Engineer: The target is barstar, the barnase inhibitor, from Actinomadura: MTSLPPWLTLTSDPVRAAVDGHACRTRAALFHEAARALGFPDYFGHNWDAFLDCLRDLDRPVLTVARADELLAEEDPRDLAILLEILAERDVPTTLATASERMPGLRTRLAAALPSPER
The starting binder is a nanobody: EVQLVESGGGLVQPGGSLRLSCAASDYTFIYGRMGWYRQAPGKGREFVAAIGFAGRTKYADSVKGRFTISRDNSKNTVYLQMNSLRAEDTAVYYCAANDVLNRDDYYWGQGTQVTVSS

This is the structural model for those sequences.
Amino acid sequence: MTSLPPWLTLTSDPVRAAVDGHACRTRAALFHEAARALGFPDYFGHNWDAFLDCLRDLDRPVLTVARADELLAEEDPRDLAILLEILAERDVPTTLATASERMPGLRTRLAAALPSPER
Amino acid sequence: EVQLVESGGGLVQPGGSLRLSCAASDYTFIYGRMGWYRQAPGKGREFVAAIGFAGRTKYADSVKGRFTISRDNSKNTVYLQMNSLRAEDTAVYYCAANDVLNRDDYYWGQGTQVTVSS
Repeated sequence: MTSLPPWLTLTSDPVRAAVDGHACRTRAALFHEAARALGFPDYFGHNWDAFLDCLRDLDRPVLTVARADELLAEEDPRDLAILLEILAERDVPTTLATASERMPGLRTRLAAALPSPER
Repeated sequence: EVQLVESGGGLVQPGGSLRLSCAASDYTFIYGRMGWYRQAPGKGREFVAAIGFAGRTKYADSVKGRFTISRDNSKNTVYLQMNSLRAEDTAVYYCAANDVLNRDDYYWGQGTQVTVSS
């Protein structure tokens, strides 16, 4: 059974989400919603390097995403992998929430985007 | 196809310093790890240091405290500052990088020689 990294939690329980995956199906939409939810400055450049810089400047950021199966779902799988790499390297506590019937799809996308466990 | 080009190698006395650079091609930004391996004569290639896109570092025990890896994402470039060099640091140093979706597939540079000798 594959375990999740310690910074990542999956749930089908109701959550108070900062970000709605349905509103973040593209990279551009995610940057817009994350900037609002996390309080990125007005000069945020809307690219992954700028996203990292803004996230790095926050004090103990956390991220909770509703309908997480839809997060970046219109993009190449590389974009989800980049997001997860940033969250992992910065140890950002992250909760990905979605309905029970959508959870298998989310888990499949995460398996492809997260590094494989050792052994 | 990503190409990695190392520079900064050379001959240095024990206790000296060198700074290695490795630039990736302009075609693809490297969002995976970038790092350095080395191979001394008669030995296998061994890990030296690596750094992720978000700045998390890892070092081989033999270089901790003496070597510092850093990365400039805007230039797709990784650096290795090597201080307090010892004879056992003599090796060909290879730049390595991977992709976030294929973390076991490394791109390799051609290598740059570092020689620590009196």
How does it sit?

Analyst: Numbering runs sequentially along each chain. The binder's CDR2 loop lies against target Leu52, Ile86 and Glu89, while CDR3 covers the target helix around Ala81, with salt bridges on either side. All structures, and all verdicts on whether binding rises, falls or holds, are computed rather than measured.

Engineer: What does the first trial on the binder, Gly52Leu/Arg103Leu, do?

Analyst: Gly52 grazes target Glu89; Arg103 forms a salt bridge with target Glu85 and touches Pro115. The pair is predicted to destabilize the complex greatly. No reliable pose emerges to explain why.

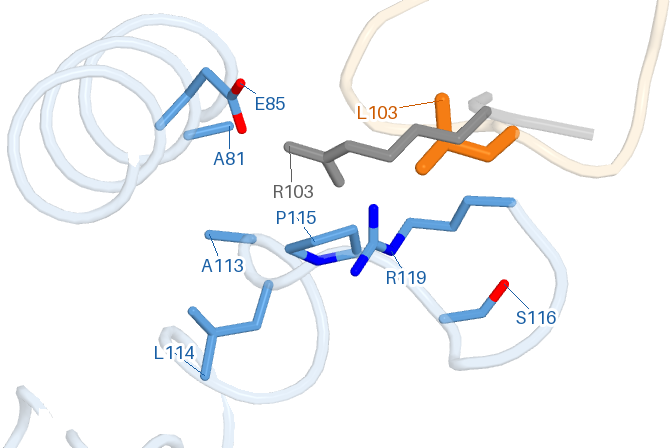
Arg103Leu near target Glu85 and Pro115, with the old side chain gray, the new orange and the target blue. In every panel, a dashed line is a polar contact in that particular model; the text counts only contacts that most of the models share.

Engineer: And Tyr31Trp/Gly52Asn?

Analyst: Tyr31, in CDR1, rests on target Trp48 and Ile82, and Gly52 borders target Glu89. Severe destabilization is predicted, with no dependable pose. Both replacements add bulk, so crowding is possible.

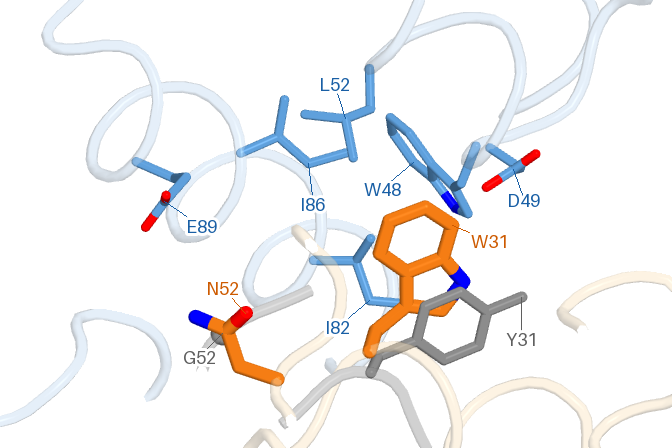
Tyr31Trp/Gly52Asn near target Trp48, Ile82 and Glu89.

Engineer: Phe53His/Arg103Ile?

Analyst: Phe53 nestles among target Trp48, Asp49, Leu52 and Ile86; Arg103 pairs with target Glu85. This is predicted to destabilize the complex sharply. The placement is uncertain, but losing hydrophobic surface and a charge may both hurt.

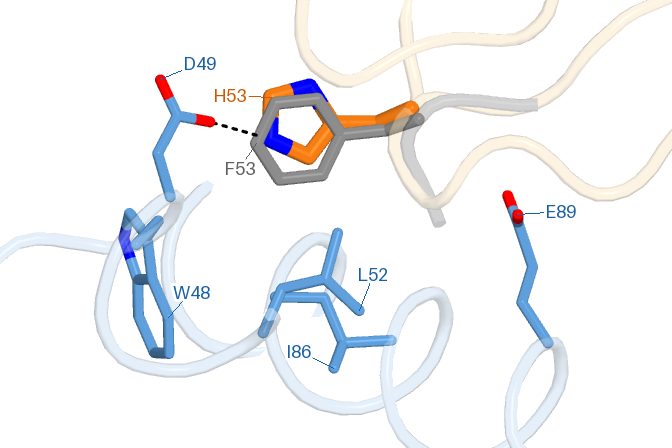
Phe53His near target Leu52 and Ile86.

Engineer: What about Tyr31Phe/Phe53Trp?

Analyst: Both original rings touch target Trp48. The prediction is strong destabilization, without a trustworthy pose. Aromatic character alone is apparently insufficient.

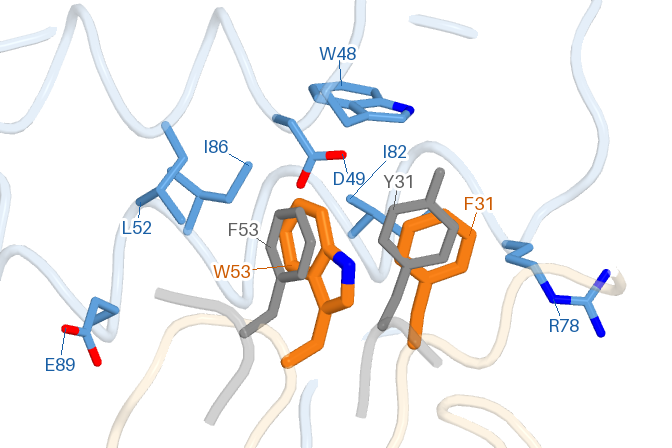
Tyr31Phe/Phe53Trp near target Trp48, Leu52 and Ile82.

Engineer: Arg56Tyr/Asp99Asn?

Analyst: Binder Arg56 pairs with target Asp91 and hydrogen-bonds to the target backbone; Asp99 pairs with target Arg78. Replacing them is predicted to destabilize the complex heavily. The new geometry is unresolved, but neither salt bridge can survive, a plausible cause.

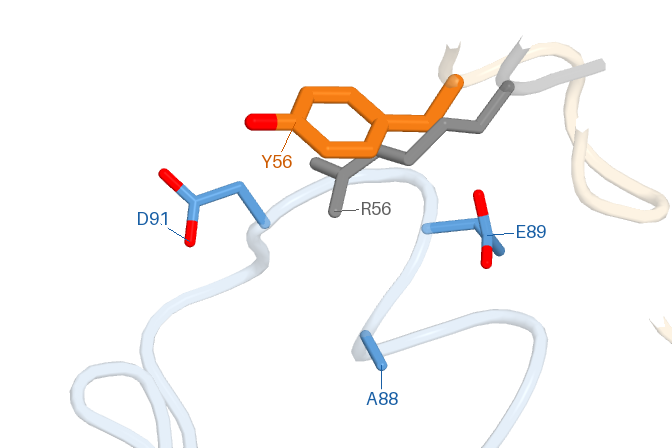
Arg56Tyr near target Glu89 and Asp91.

Engineer: Phe53Tyr/Gly55Ser?

Analyst: Phe53 sits against target Leu52 and Ile86 beside Asp49, and both binder residues bond through their backbones to target Glu89. The pair is predicted to stabilize the complex and becomes the reference, the design that further trials build on. Tyr53 keeps the hydrophobic packing and adds hydrogen bonds to target Asp49 and the backbone of Trp48 and Asp49. Ser55 retains the backbone bond. Elsewhere, Asp104 gains a salt bridge to target Arg119, while Val100 leaves target Glu85. The tyrosine hydroxyl may explain the gain, though the replacements arrive together.

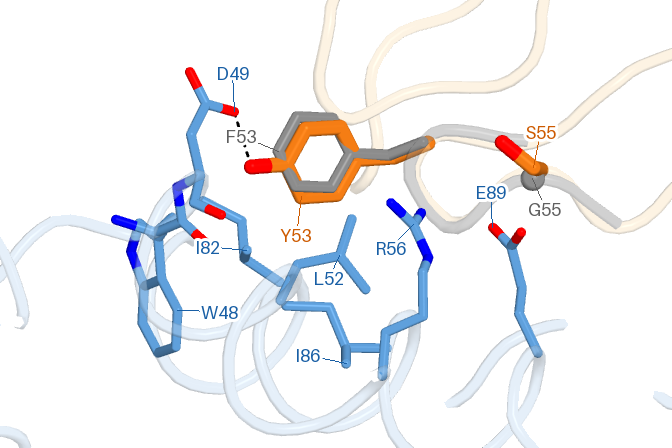
Phe53Tyr/Gly55Ser near target Trp48, Asp49 and Glu89.

Engineer: How about Val100Ala/Leu101Gly in CDR3?

Analyst: Val100 touches target Ala81, and Leu101 covers target Pro77, Arg78 and Ala81. A large destabilization is predicted against the reference. Ala100 keeps its contact, but Gly101 hardly reaches the target, and CDR2 loses contacts with target Trp48 and Arg90. Less packing and a more flexible loop probably loosen the fit.

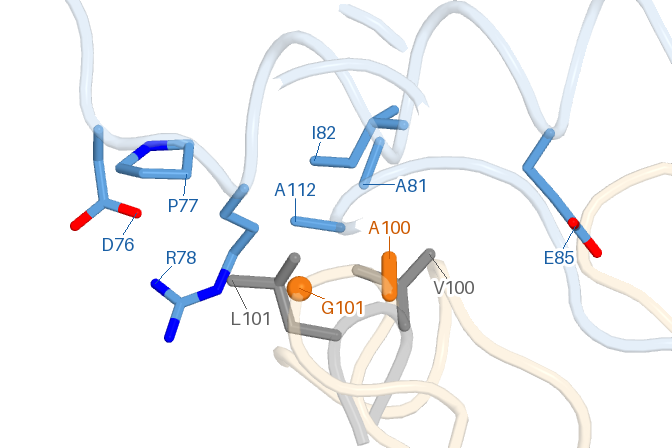
Val100Ala/Leu101Gly near target Pro77, Arg78 and Ala81.

Engineer: Tyr53Leu/Arg103Phe?

Analyst: Tyr53 bonds to target Asp49; Arg103 holds target Glu85 and now also the backbone of Leu114. The change is predicted to destabilize the complex greatly. No clear pose results, but neither new side chain can make those polar bonds.

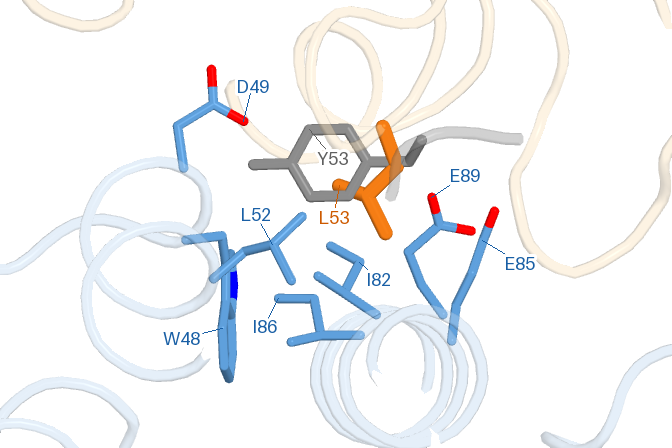
Tyr53Leu near target Asp49 and Leu52.

Engineer: And Ala54Tyr/Arg103Leu?

Analyst: Ala54 fits against target Leu52, Glu89 and Arg90, while Arg103 bridges to target Glu85. Severe destabilization is predicted, leaving the binder's position uncertain. Tyrosine may be too large here, or the missing arginine may suffice.

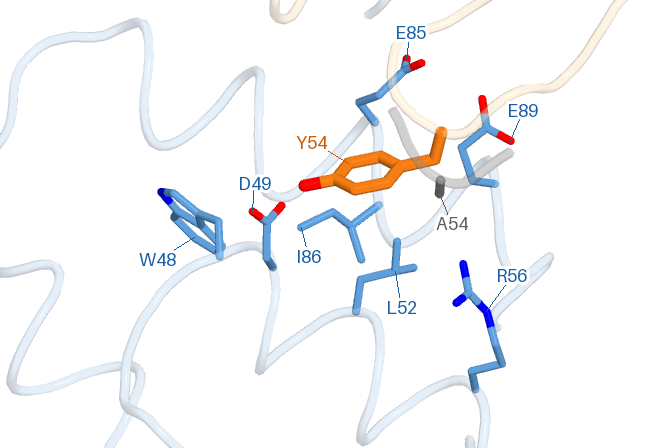
Ala54Tyr near target Leu52 and Glu89.

Engineer: Arg103Lys/Asp104Pro?

Analyst: The old residues pair with target Glu85 and Arg119, respectively. These replacements are predicted to destabilize the complex strongly. Lys103 ends up near the like-charged target Arg78, Pro104 makes no lasting contact, and Leu101 slips off target Ala81. Keeping a positive charge does not preserve the bridge to Glu85, perhaps because proline reshapes the loop.

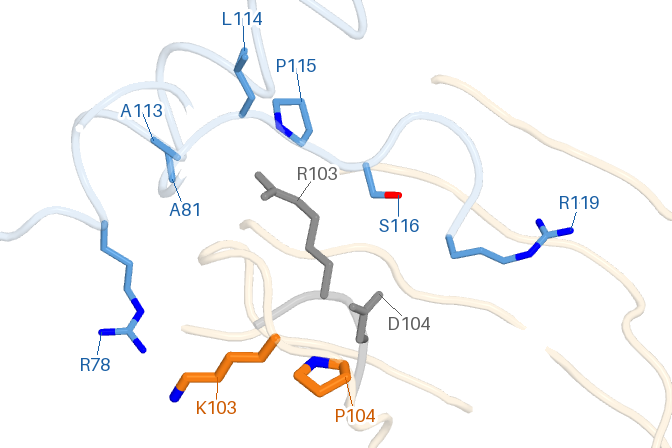
Arg103Lys/Asp104Pro near target Arg78 and Arg119.

Engineer: Tyr53Phe/Arg103Pro?

Analyst: Tyr53 hydrogen-bonds to target Trp48 and Asp49, and Arg103 to target Leu114. The predicted destabilization is large, with no credible pose. Losing polar anchors in both loops at once may be responsible.

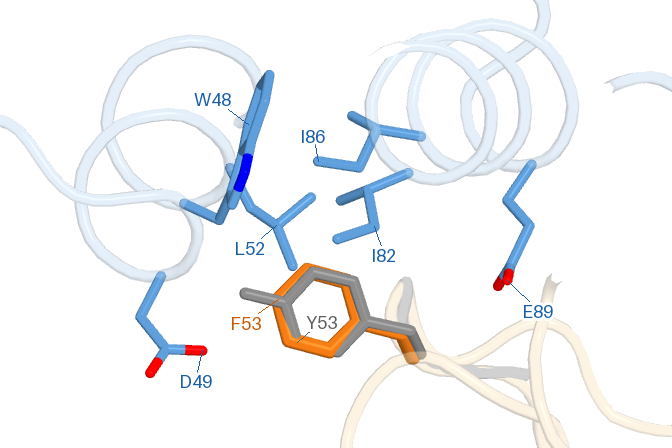
Tyr53Phe near target Trp48 and Asp49.

Engineer: What happens with Leu101Ala/Asp104Tyr?

Analyst: Leu101 spans target Pro77, Arg78 and Ala81; Asp104 pairs with target Arg119. This is predicted to destabilize the complex. Ala101 reaches only target Arg78, Tyr104 lies on target Ser116 and Arg119, and Tyr53 loses target Trp48. The new ring apparently cannot offset the lost packing and charge.

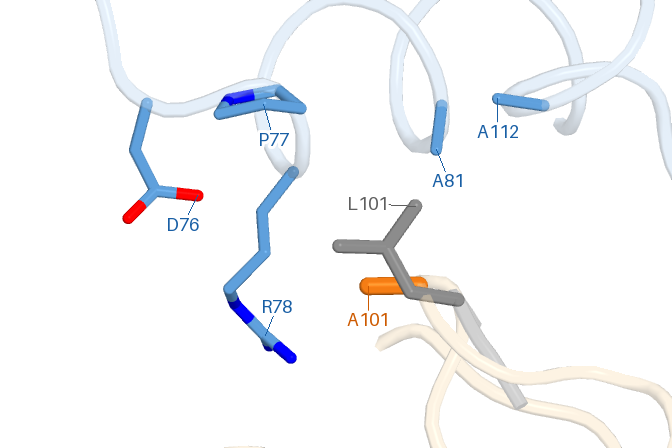
Leu101Ala near target Pro77, Arg78 and Ala81.

Engineer: Tyr53Leu/Arg103Trp?

Analyst: Tyr53 and Arg103 engage the target's acidic Asp49 and Glu85. Major destabilization is predicted. Without a settled pose, the explanation is tentative: hydrophobic side chains are poor partners for carboxylates.

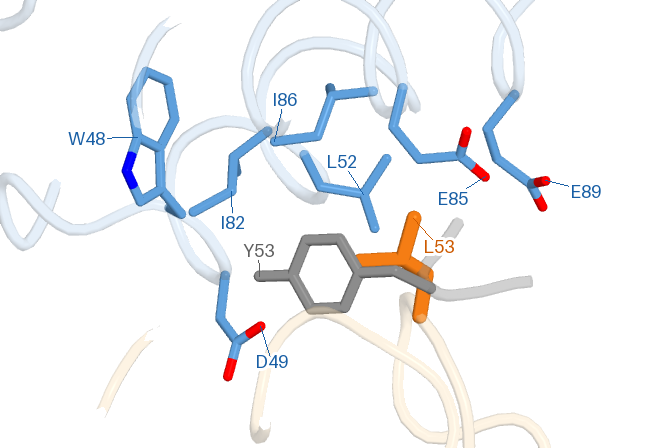
Tyr53Leu near target Asp49 and Ile86.

Engineer: Val100Ile/Arg103Pro?

Analyst: Val100 meets target Ala81; Arg103 meets target Glu85, Leu114 and Pro115. The pair is predicted to destabilize the complex. Ile100 spreads over target Ala81, Ile82 and Glu85, but Pro103 has no stable partner and Leu101 loses target Ala81. The penalty is smaller than with Tyr53Phe/Arg103Pro, suggesting that Tyr53, Ile100 or both cushion it.

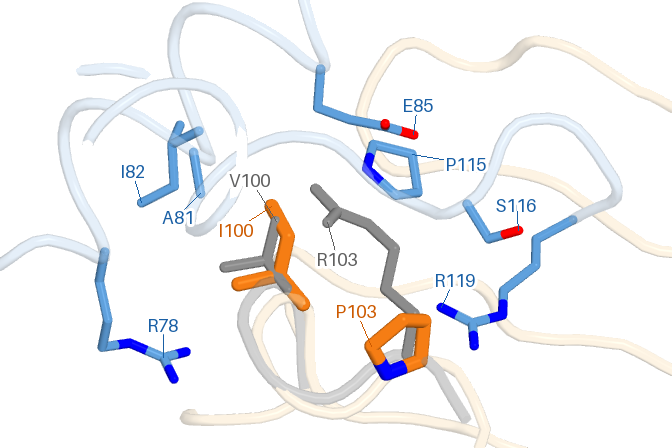
Val100Ile/Arg103Pro near target Ala81, Ile82 and Glu85.

Engineer: And Tyr53Trp/Ala54Gly?

Analyst: Both old residues lean on target Leu52 and bond to target Glu89. The complex is predicted to be greatly destabilized, with no reliable arrangement. The larger ring may fit poorly, and glycine gives up alanine's packing.

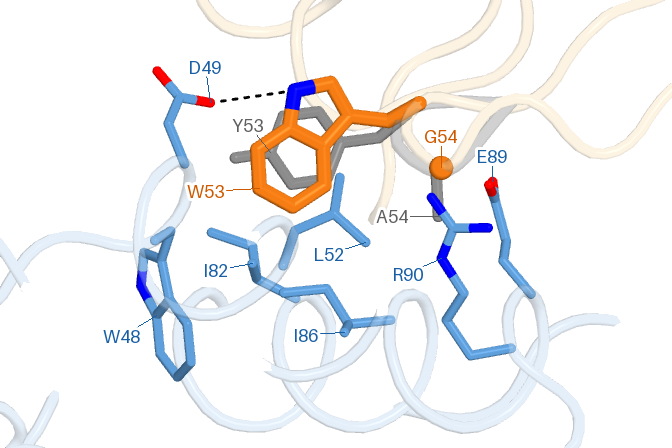
Tyr53Trp/Ala54Gly near target Leu52, Glu89 and Arg90.

Engineer: Arg56Ser/Asp104Asn?

Analyst: Binder Arg56 and Asp104 form salt bridges with target Asp91 and Arg119. The prediction is destabilization. Ser56 hydrogen-bonds to target Glu89 and Asn104 to target Ser116, but these neutral bonds seem not to repay what is lost.

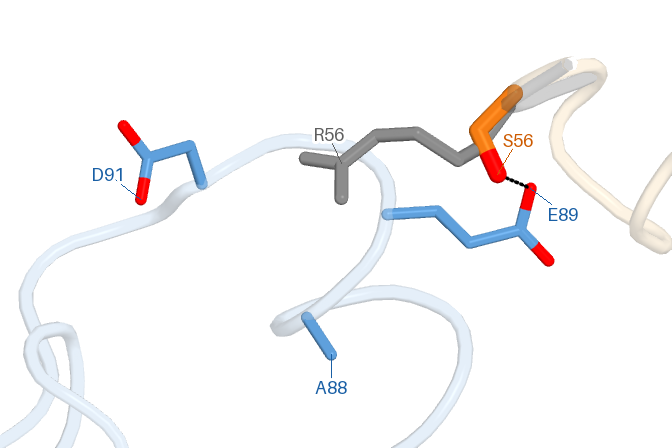
Arg56Ser near target Glu89 and Asp91.

Engineer: Tyr31His/Ser55Gly?

Analyst: Tyr31 rests on target Trp48 and Ile82; Ser55 bonds through its backbone to target Glu89. This is predicted to stabilize the complex and becomes the reference. His31 touches only target Ile82, the restored Gly55 keeps the backbone bond, and Asp104 loses its bridge to target Arg119. These contacts do not explain the gain.

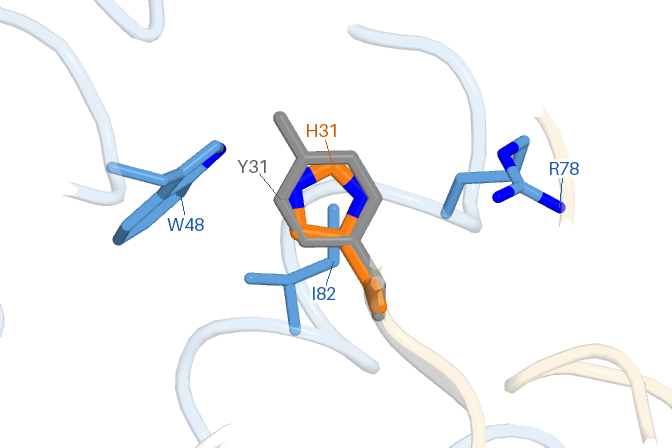
Tyr31His near target Trp48 and Ile82.

Engineer: Tyr53Val/Val100Tyr?

Analyst: Tyr53 contacts target Asp49, Leu52 and Ile86, and Val100 now touches target Ala81 and Ile82. The replacements are predicted to destabilize the complex severely, and no convincing pose appears. Valine may underfill one site while tyrosine crowds the other.

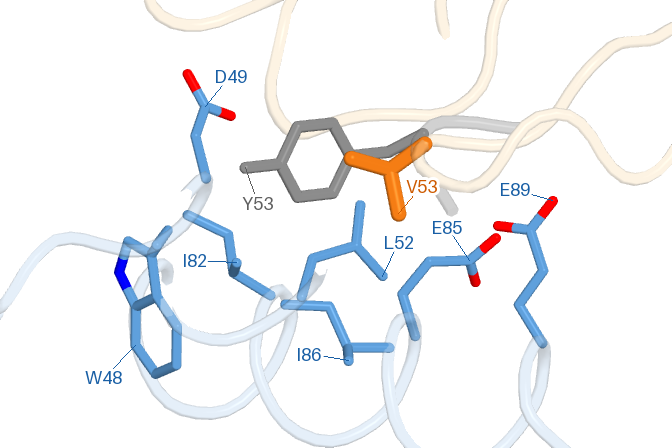
Tyr53Val near target Asp49, Leu52 and Ile86.

Engineer: Which design comes out best overall?

Analyst: The one carrying Tyr31His/Phe53Tyr, with position 55 back to glycine. That pair is predicted to stabilize the complex relative to the start, with moderate confidence in the modelled interface.
Its sequence is: EVQLVESGGGLVQPGGSLRLSCAASDYTFIHGRMGWYRQAPGKGREFVAAIGYAGRTKYADSVKGRFTISRDNSKNTVYLQMNSLRAEDTAVYYCAANDVLNRDDYYWGQGTQVTVSS

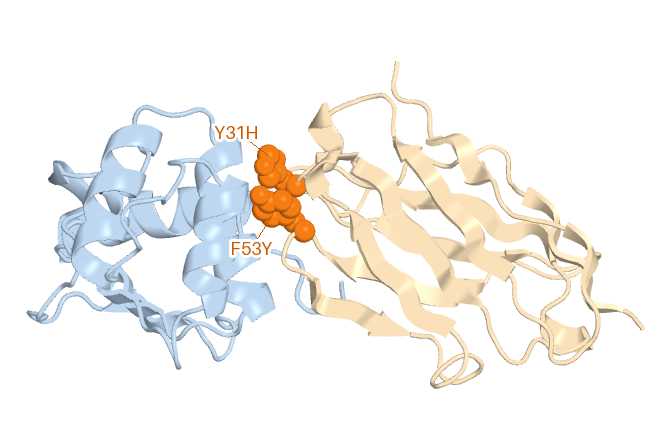
The final complex, target pale blue and binder pale orange, with the Tyr31His/Phe53Tyr side chains as orange spheres.

Engineer: What does this target want from a binder?

Analyst: The predictions favor hydrophobic packing edged by polar anchors. In CDR2, that means tyrosine at 53, whose ring covers target Leu52 and Ile86 while its hydroxyl can reach Asp49. Small neighbours suit it, with the loop's backbone bonding to target Glu89. In CDR3, they favor aliphatic Val100 and Leu101 against the target helix. Binder Arg56, Asp99 and Arg103 complement target Asp91, Arg78 and Glu85, whereas the bridge from binder Asp104 appears dispensable. Histidine at 31 is favored in combination with Gly55.

The predictions argue against enlarging binder positions 52 or 54, shortening Leu101, removing those three charges, or putting tryptophan, histidine or an aliphatic residue at 53. Every trial changes two residues, so each single-position preference remains an inference.